# A minibinder against a DtxR family repressor

The binder covered a largely helical surface of a DtxR family iron-dependent repressor from Eubacteriales, where hydrophobic patches lay among charged side chains.

Target sequence: MDNNTITPSLENYLKTIYLLHKADSSVRLIDIAERMSVSKPSANRAVAELSEKGFVEHEKFGPIRLTDQGIATAQKLLAKFDTIKRFLMNVLKLSEALAVSEACVLEHTIQDVTLNQMAALI

Starting binder, 93 residues: SQRRELRRLLTPREKRRIRRLLRRFQREVRRLRRRGQGSPEAIAEAFVRFRDRAVAAVSNPEAAAILLEMLNDQATFGGAQGLNFIPIRRVPQ

The two are predicted to dock like this:
């Protein structure tokens, strides 16, 4: 039931993997480490945990692939980010730079009811 | 992939111009950080200027839309300290 819940840190890794795959179609551990500005061992631990939870598949020394669950979850996270960013920019009239910065934090903690109310006001 | 598709749709002239704009953006970020002025907002403002100029340099609307989406996706990624940017090698050659 809650085995698919992941931490904000893992959410950022999953989002990164999804976006790298979208951009380049092939994602390796070093690509993730570089993008996240972390060590390769740290990225490896995150990928291993995402794999254990069924979000990605990673053959040792091979590319990282998203599962259907991983794709769906990443898409939901990106949609949440987009809604928050658009609300901050279009309703609260904040600069894009500030809206991006705030959305990166809020996307991990905001409750669905709040998100839905934000979406309704855009 | 977006990179492969952009590589196909962009002219060599447009690719060179985008790379030049990217290098300019990277230099600006380094300058801001050296001066202690590299707040997440300041870096994001520099990025927005780069993005807008790069997209404006592209004549093909399909390519422009892909580039805009690809660059905006860069901004959605949250490191603890702000935006992390794709290295120059990930921009279409």
């Amino acid at each position: 039931m809650d085995n698919n819940t992941i931490t904000p840190s893992l959410e950022n890794y999953l989002k990164t993997i999804y976006l790298l795959h979208k951009a380049d179609s092939s994602v390796r551990l070093i690509d993730i480490a570089e993008r996240m500005s972390v060590s390769k061992p740290s990225a490896n631990r995150a990928v291993a945990e995402l794999s254990e939870k069924g979000f990605v598949e990673h053959e040792k020394f091979g590319p990282i692939r998203l599962t259907d669950q991983g794709i769906a979850t990443a898409q939901k996270l990106l949609a949440k980010f987009d809604t928050i960013k658009r609300f901050l920019m279009n309703v609260l009239k904040l600069s894009e730079a500030l809206a991006v910065s705030e959305a990166c934090v809020l996307e991990h903690t905001i409750q669905d009811v709040t998100l839905n109310q934000m979406a309704a006001l855009i | 992939s977006q990179r492969r598709e952009l590589r196909r749709l962009l002219t060599p002239r447009e690719k060179r111009r985008i790379r030049r704009l990217l290098r300019r953006f990277q230099r600006e970020v380094r300058r801001l950080r050296r001066r202690g002025q590299g707040s997440p907002e300041a870096i994001a403002e520099a990025f927005v200027r780069f993005r807008d100029r790069a997209v404006a340099a592209v004549s093909n609307p399909e390519a422009a839309a892909i580039l805009l989406e690809m660059l905006n996706d860069q901004a959605t990624f949250g490191g603890a300290q702000g935006l992390n940017f794709i290295p120059i090698r990930r921009v279409p050659q």

Binder helix 4 lay against target Lys15, Leu19, Lys22 and Phe81, and helix 3 against target Glu96 to Leu98. The binder's amino terminus reached target Ala23 and Asp24.

All structures and effects on binding described here were computed, not measured. Each mutant was built from, and compared with, the working design, the best one up to that point.

## Across the footprint

The mutant p.Gln2Arg/p.Arg3Met/p.Glu45Gln/p.Val48Glu had a strongly negative predicted effect. Binder Gln2 and Arg3 had hydrogen-bonded to the target Ala23 backbone, while Glu45 and Val48 had rested on target Ala97 and Glu96. The mutant could not be placed reliably, leaving the cause unresolved.

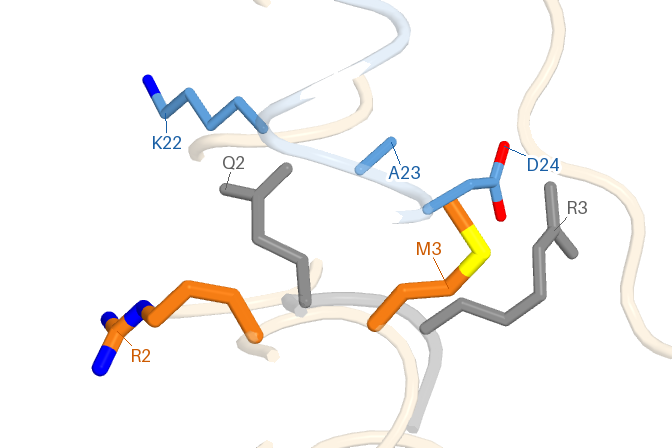
The replacements p.Arg3Met and p.Gln2Arg, overlaid on the earlier pose near target Lys22, Ala23 and Asp24, with old side chains gray, new ones orange and target residues blue. The close-ups each come from a single predicted structure, whose polar contacts are dashed; the text follows the consensus of the predictions, so the two can differ.

For p.Glu45Asp/p.Asp73Val/p.Pro87Glu/p.Arg89Gln, the predicted effect was negative. It removed the charges that had paired binder Asp73 with target Lys22 and binder Arg89 with target Glu34. That may have mattered, but the new pose was too uncertain to tell.

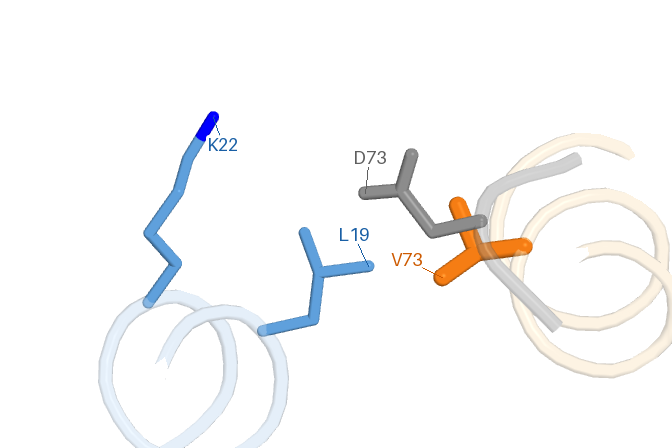
The replacement p.Asp73Val beside target Leu19 and Lys22.

A negative effect was also predicted for p.Val48Asn/p.Gln74Asn/p.Thr76Ala/p.Phe77Tyr. The binder shifted: Asn48 only grazed target Glu96, Ala76 lost target Lys15 and Leu78, and the ring at 77 moved from target Thr16 and Arg35 to Lys15 and Leu19. Asn74 gained a hydrogen bond to target Arg35, apparently too little to compensate.

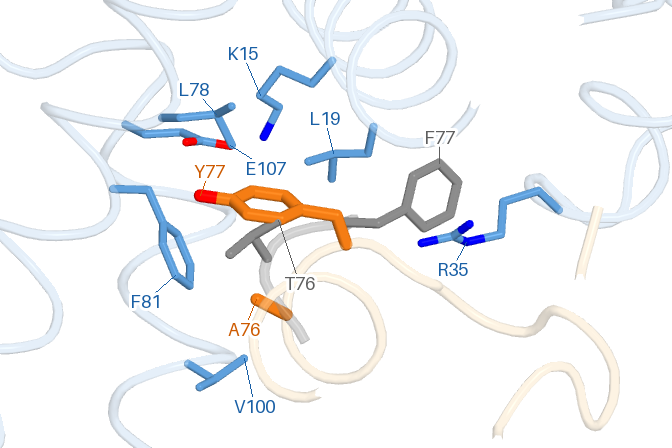
The replacements p.Phe77Tyr and p.Thr76Ala among target Lys15, Leu19, Arg35, Leu78 and Phe81.

With p.Arg3Leu/p.Glu41Asp/p.Glu69Tyr/p.Arg90Glu, the predicted effect was strongly negative. No dependable pose emerged. Binder Arg3 and Arg90 had formed salt bridges with target Asp24, and Glu69 with target Lys22, so lost charge pairing was a plausible cause.

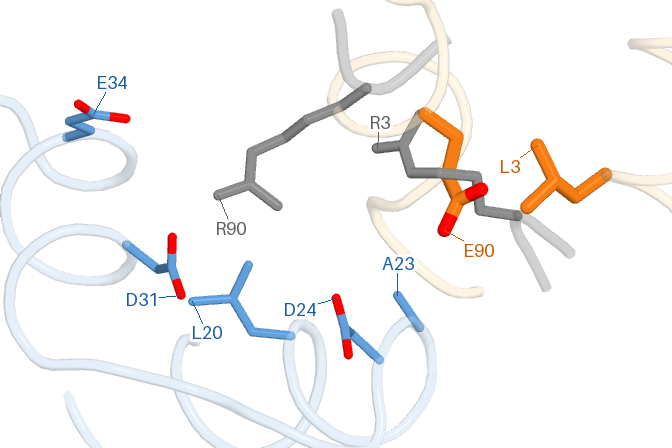
The replacements p.Arg90Glu and p.Arg3Leu near target Asp24, Asp31 and Glu34.

## Helix 4 and the target's Phe81 patch

The mutant p.Glu41Arg/p.Thr76Gln had a positive predicted effect and became the working design. Binder Arg41 still lay on target Leu98, and Gln76 on target Leu78 and Phe81. Hydrogen bonds to target Asn12 and Lys15 and a salt bridge to Glu34 disappeared, so the contacts did not explain the gain, and neither replacement could be credited alone.

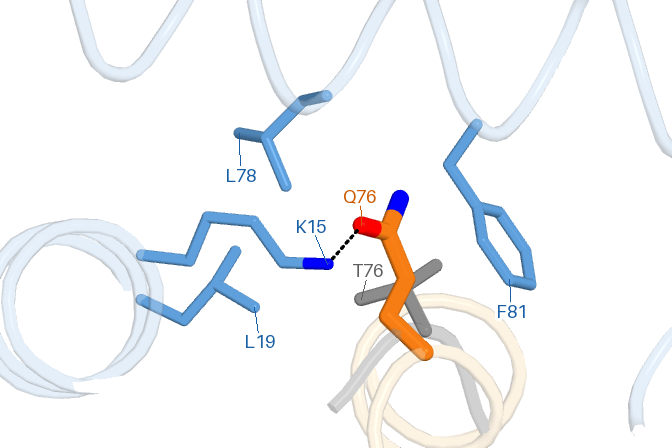
The replacement p.Thr76Gln among target Lys15, Leu19, Leu78 and Phe81.

For p.Gly78Glu, the predicted effect was negative. This binder loop position only brushed target Cys104, before and after. Glycine may have allowed a backbone shape less comfortable for glutamate, though the contacts offered no explanation.

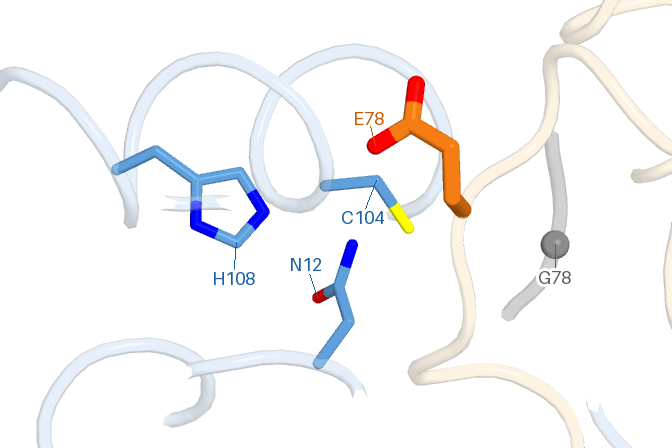
The replacement p.Gly78Glu near target Asn12, Cys104 and His108, with the old binder overlaid on the new pose.

A strongly negative effect was predicted for p.Arg51His/p.Gln76Phe. Binder Arg51 had formed a salt bridge with target Glu96, whereas the shorter, mostly neutral histidine held no lasting contact. Phe76 kept target Phe81 but lost Leu78. Either loss could have contributed.

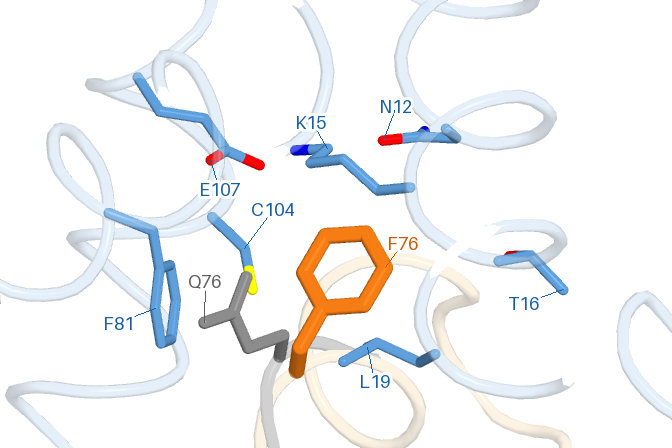
The replacement p.Gln76Phe near target Lys15, Leu19 and Phe81.

## Helix 3 and the loop after helix 5

The predicted effect of p.Glu45Tyr/p.Val48Glu was strongly negative. Binder Tyr45 stayed on target Ala97, but Glu48 put a carboxylate beside target Glu96, where valine had packed. Repulsion was the likeliest reading, although the tyrosine was not tested separately.

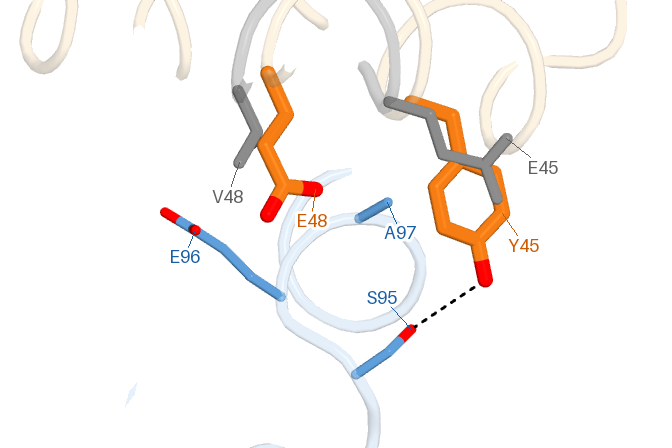
The replacements p.Val48Glu and p.Glu45Tyr facing target Ser95, Glu96 and Ala97.

With p.Glu45Lys, the predicted effect was essentially neutral, and the working design kept glutamate. Lysine rested on target Ala97 just as glutamate had, suggesting that the aliphatic stem mattered more than the charge. Added packing by binder Arg41 and Ala44 brought no clear benefit.

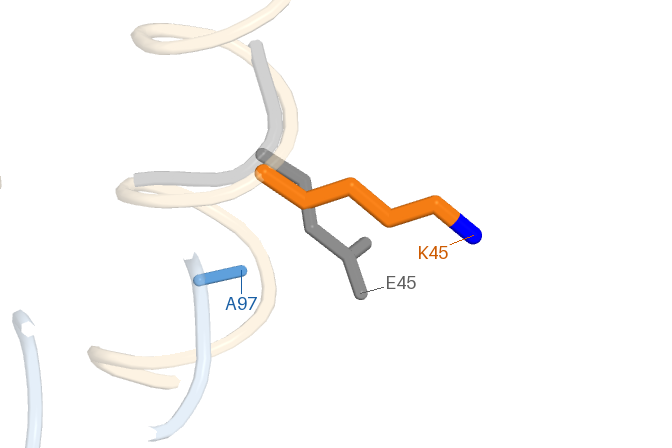
The replacement p.Glu45Lys beside target Ala97.

For p.Arg51Gln/p.Glu69Gln/p.Asn84Tyr/p.Phe85Tyr, the predicted effect was strongly negative. The glutamines could not reproduce the salt bridges to target Glu96 and Lys22, and binder Asn84 and Phe85 had both lain against target Arg35. Without a trustworthy pose, these changes could not be disentangled.

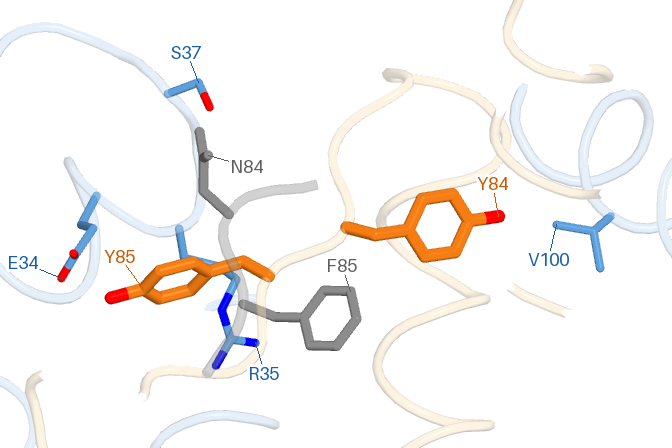
The replacements p.Asn84Tyr and p.Phe85Tyr, overlaid on the earlier pose near target Glu34, Arg35 and Ser37.

The predicted effect of p.Val48Leu was positive, and it joined the working design. Valine had packed against target Glu96, while leucine reached Ala97 as well, probably burying more surface without adding charge. Binder Arg41 also gained a hydrogen bond to target Ser95, and Phe77 gained packing on target Asn12.

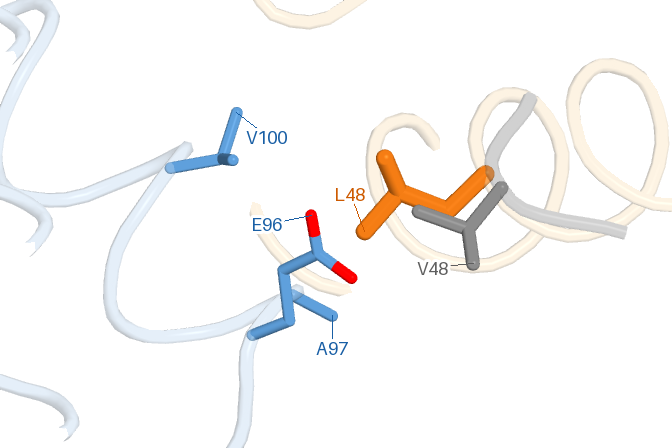
The replacement p.Val48Leu near target Glu96, Ala97 and Val100.

## Helix 4 and the amino terminus

A negative effect was predicted for p.Arg4Lys/p.Phe77Asn. Binder Arg4 had scarcely reached the target, but Phe77 had covered target Asn12, Lys15 and Leu19. Asn77 instead packed against and hydrogen-bonded to target Thr16, probably a poor trade for the ring's broad nonpolar contact.

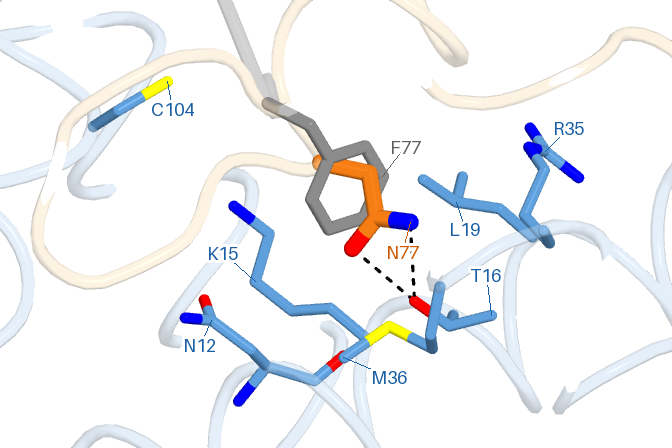
The replacement p.Phe77Asn among target Asn12, Lys15, Thr16 and Leu19.

The mutant p.Gln2Asn/p.Gln76Trp had a strongly negative predicted effect. Binder Asn2 lost its hold on target Ala23. Gln76 had by now been hydrogen-bonding to target Lys15 and the Leu78 backbone; tryptophan gave up those bonds and reached target Cys104 and Glu107 as the pose shifted. Its bulk may have displaced the binder.

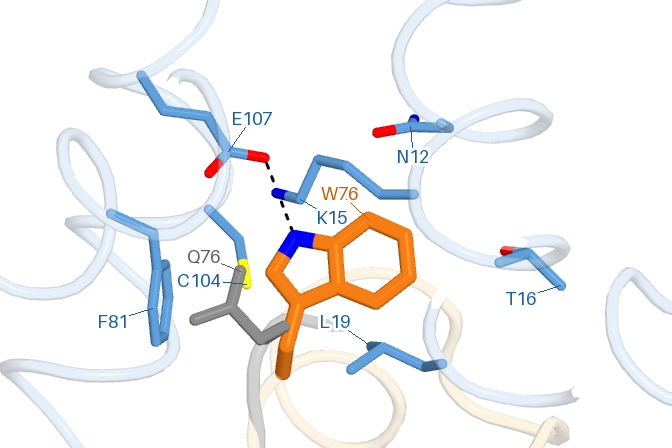
The replacement p.Gln76Trp among target Lys15, Phe81, Cys104 and Glu107.

For p.Arg3Leu/p.Arg51His/p.Asp73Val/p.Gly78Ser, the predicted effect was again strongly negative. The binder's placement was uncertain, but it had given up salt-bridge partners for target Asp24, Glu96 and Lys22 all at once.

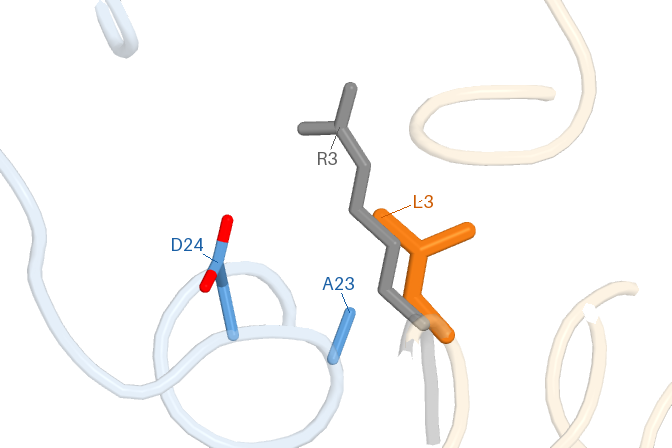
The replacement p.Arg3Leu, overlaid on the earlier pose beside target Ala23 and Asp24.

## Opposite target Glu96

With p.Leu48Ala, the predicted effect was strongly negative. Alanine lost target Ala97 and hardly reached Glu96, while binder Arg41 lost target Ser95 and Ala75 lost target Val100. Leucine, valine and alanine thus ranked by size, suggesting a space that needed nonpolar filling.

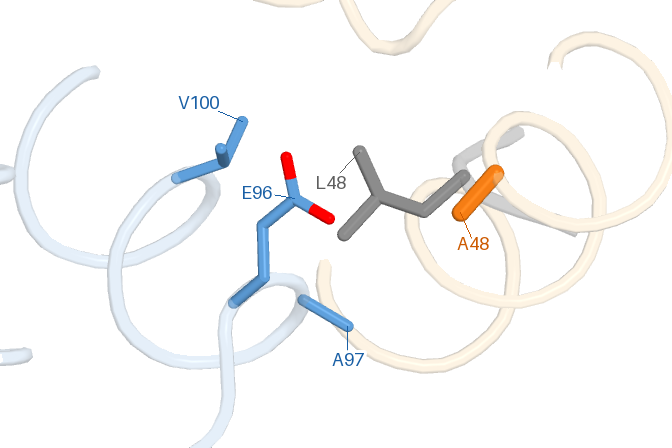
The replacement p.Leu48Ala near target Glu96, Ala97 and Val100.

The predicted effect of p.Arg51Gly was strongly negative too. Glycine erased the salt bridge to target Glu96, which apparently outweighed any repulsion between arginine and nearby target Lys85. Glycine may also have weakened the helix, but histidine and glutamine here had both appeared in mutants that fared very poorly.

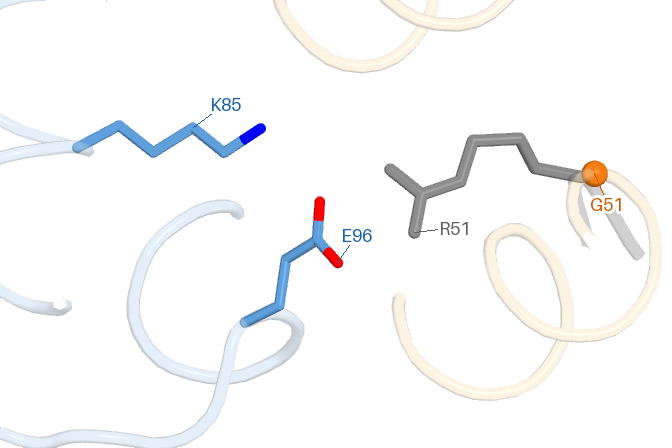
The replacement p.Arg51Gly opposite target Lys85 and Glu96.

## The amino terminus and helices 3 to 5

For p.Ser1Val/p.Pro40Leu/p.Asp73Leu/p.Ala75Leu, the predicted effect was negative. Binder Leu40 and Leu75 added packing, on target Ser101 and Cys104 and on Phe81 respectively. However, Leu73 lost the salt bridge to target Lys22, the pose shifted, and binder residues 1 and 2 released target Ala23. The extra hydrophobic contact seemingly did not cover these losses.

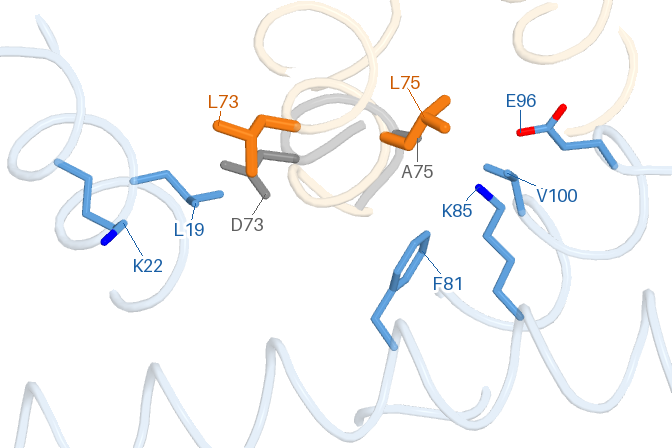
The replacements p.Ala75Leu and p.Asp73Leu near target Leu19, Lys22, Phe81 and Val100.

The mutant p.Arg3Met/p.Gln74Glu/p.Ala80Gln/p.Gly82Ala had a positive predicted effect and was carried forward. Binder Met3 kept the backbone hydrogen bond to target Ala23 without the Asp24 salt bridge. Positions 74 and 82 lost hydrogen bonds to target Arg35, Asn84 gained one to its backbone, and Gln80 made no stable contact. These changes did not account for the gain; alanine in place of glycine may have steadied helix 5.

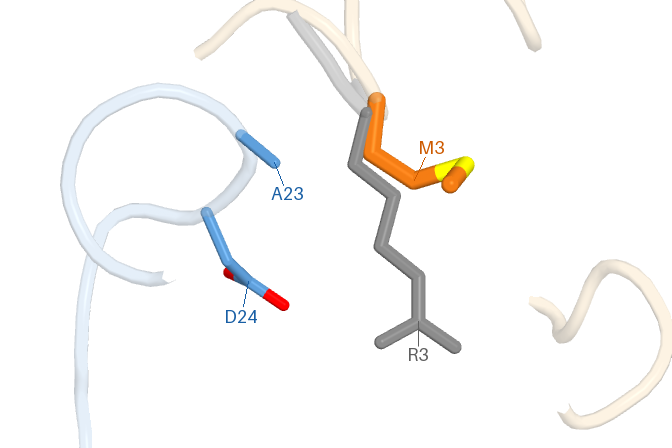
The replacement p.Arg3Met beside target Ala23 and Asp24.

## The final complex

The best design overall carried p.Arg3Met/p.Glu41Arg/p.Val48Leu/p.Gln74Glu/p.Thr76Gln/p.Ala80Gln/p.Gly82Ala. Its predicted binding was far better than the starting binder's, and its interface was modelled with confidence.

Final binder: SQMRELRRLLTPREKRRIRRLLRRFQREVRRLRRRGQGSPRAIAEAFLRFRDRAVAAVSNPEAAAILLEMLNDEAQFGGQQALNFIPIRRVPQ

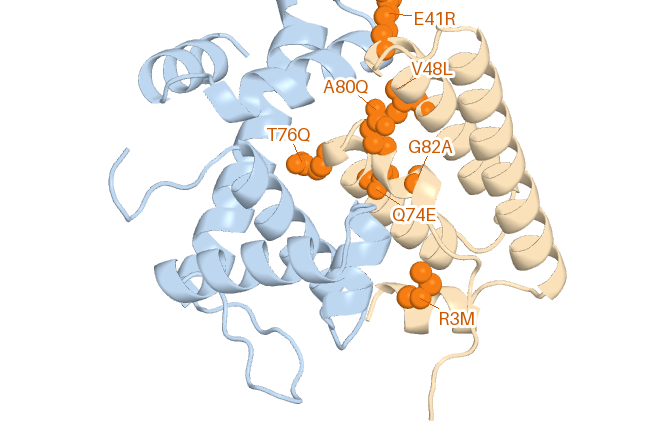
The whole final complex, with the target pale blue, the binder pale orange and side chains that differ from the start as orange spheres.

## What this target wants

The predictions most clearly favored leucine at binder position 48, covering target Glu96 and Ala97, and arginine at 51, pairing with Glu96. Position 45 accepted either charge, and glycine was preferred to glutamate at 78.

On evidence from combined replacements, they also favored glutamine at binder position 76, packing on target Leu78 and Phe81 while hydrogen-bonding, and phenylalanine at 77, over target Lys15 and Leu19. Acids at 69 and 73 appeared to suit target Lys22. The amino terminus held target Ala23 through backbone bonds, and the salt bridge from position 3 was dispensable in the final setting.

The predictions argued against small or acidic residues at 48, losing Arg51, aromatic bulk at 76, and exchanging the acid at 73 for a hydrophobic side chain.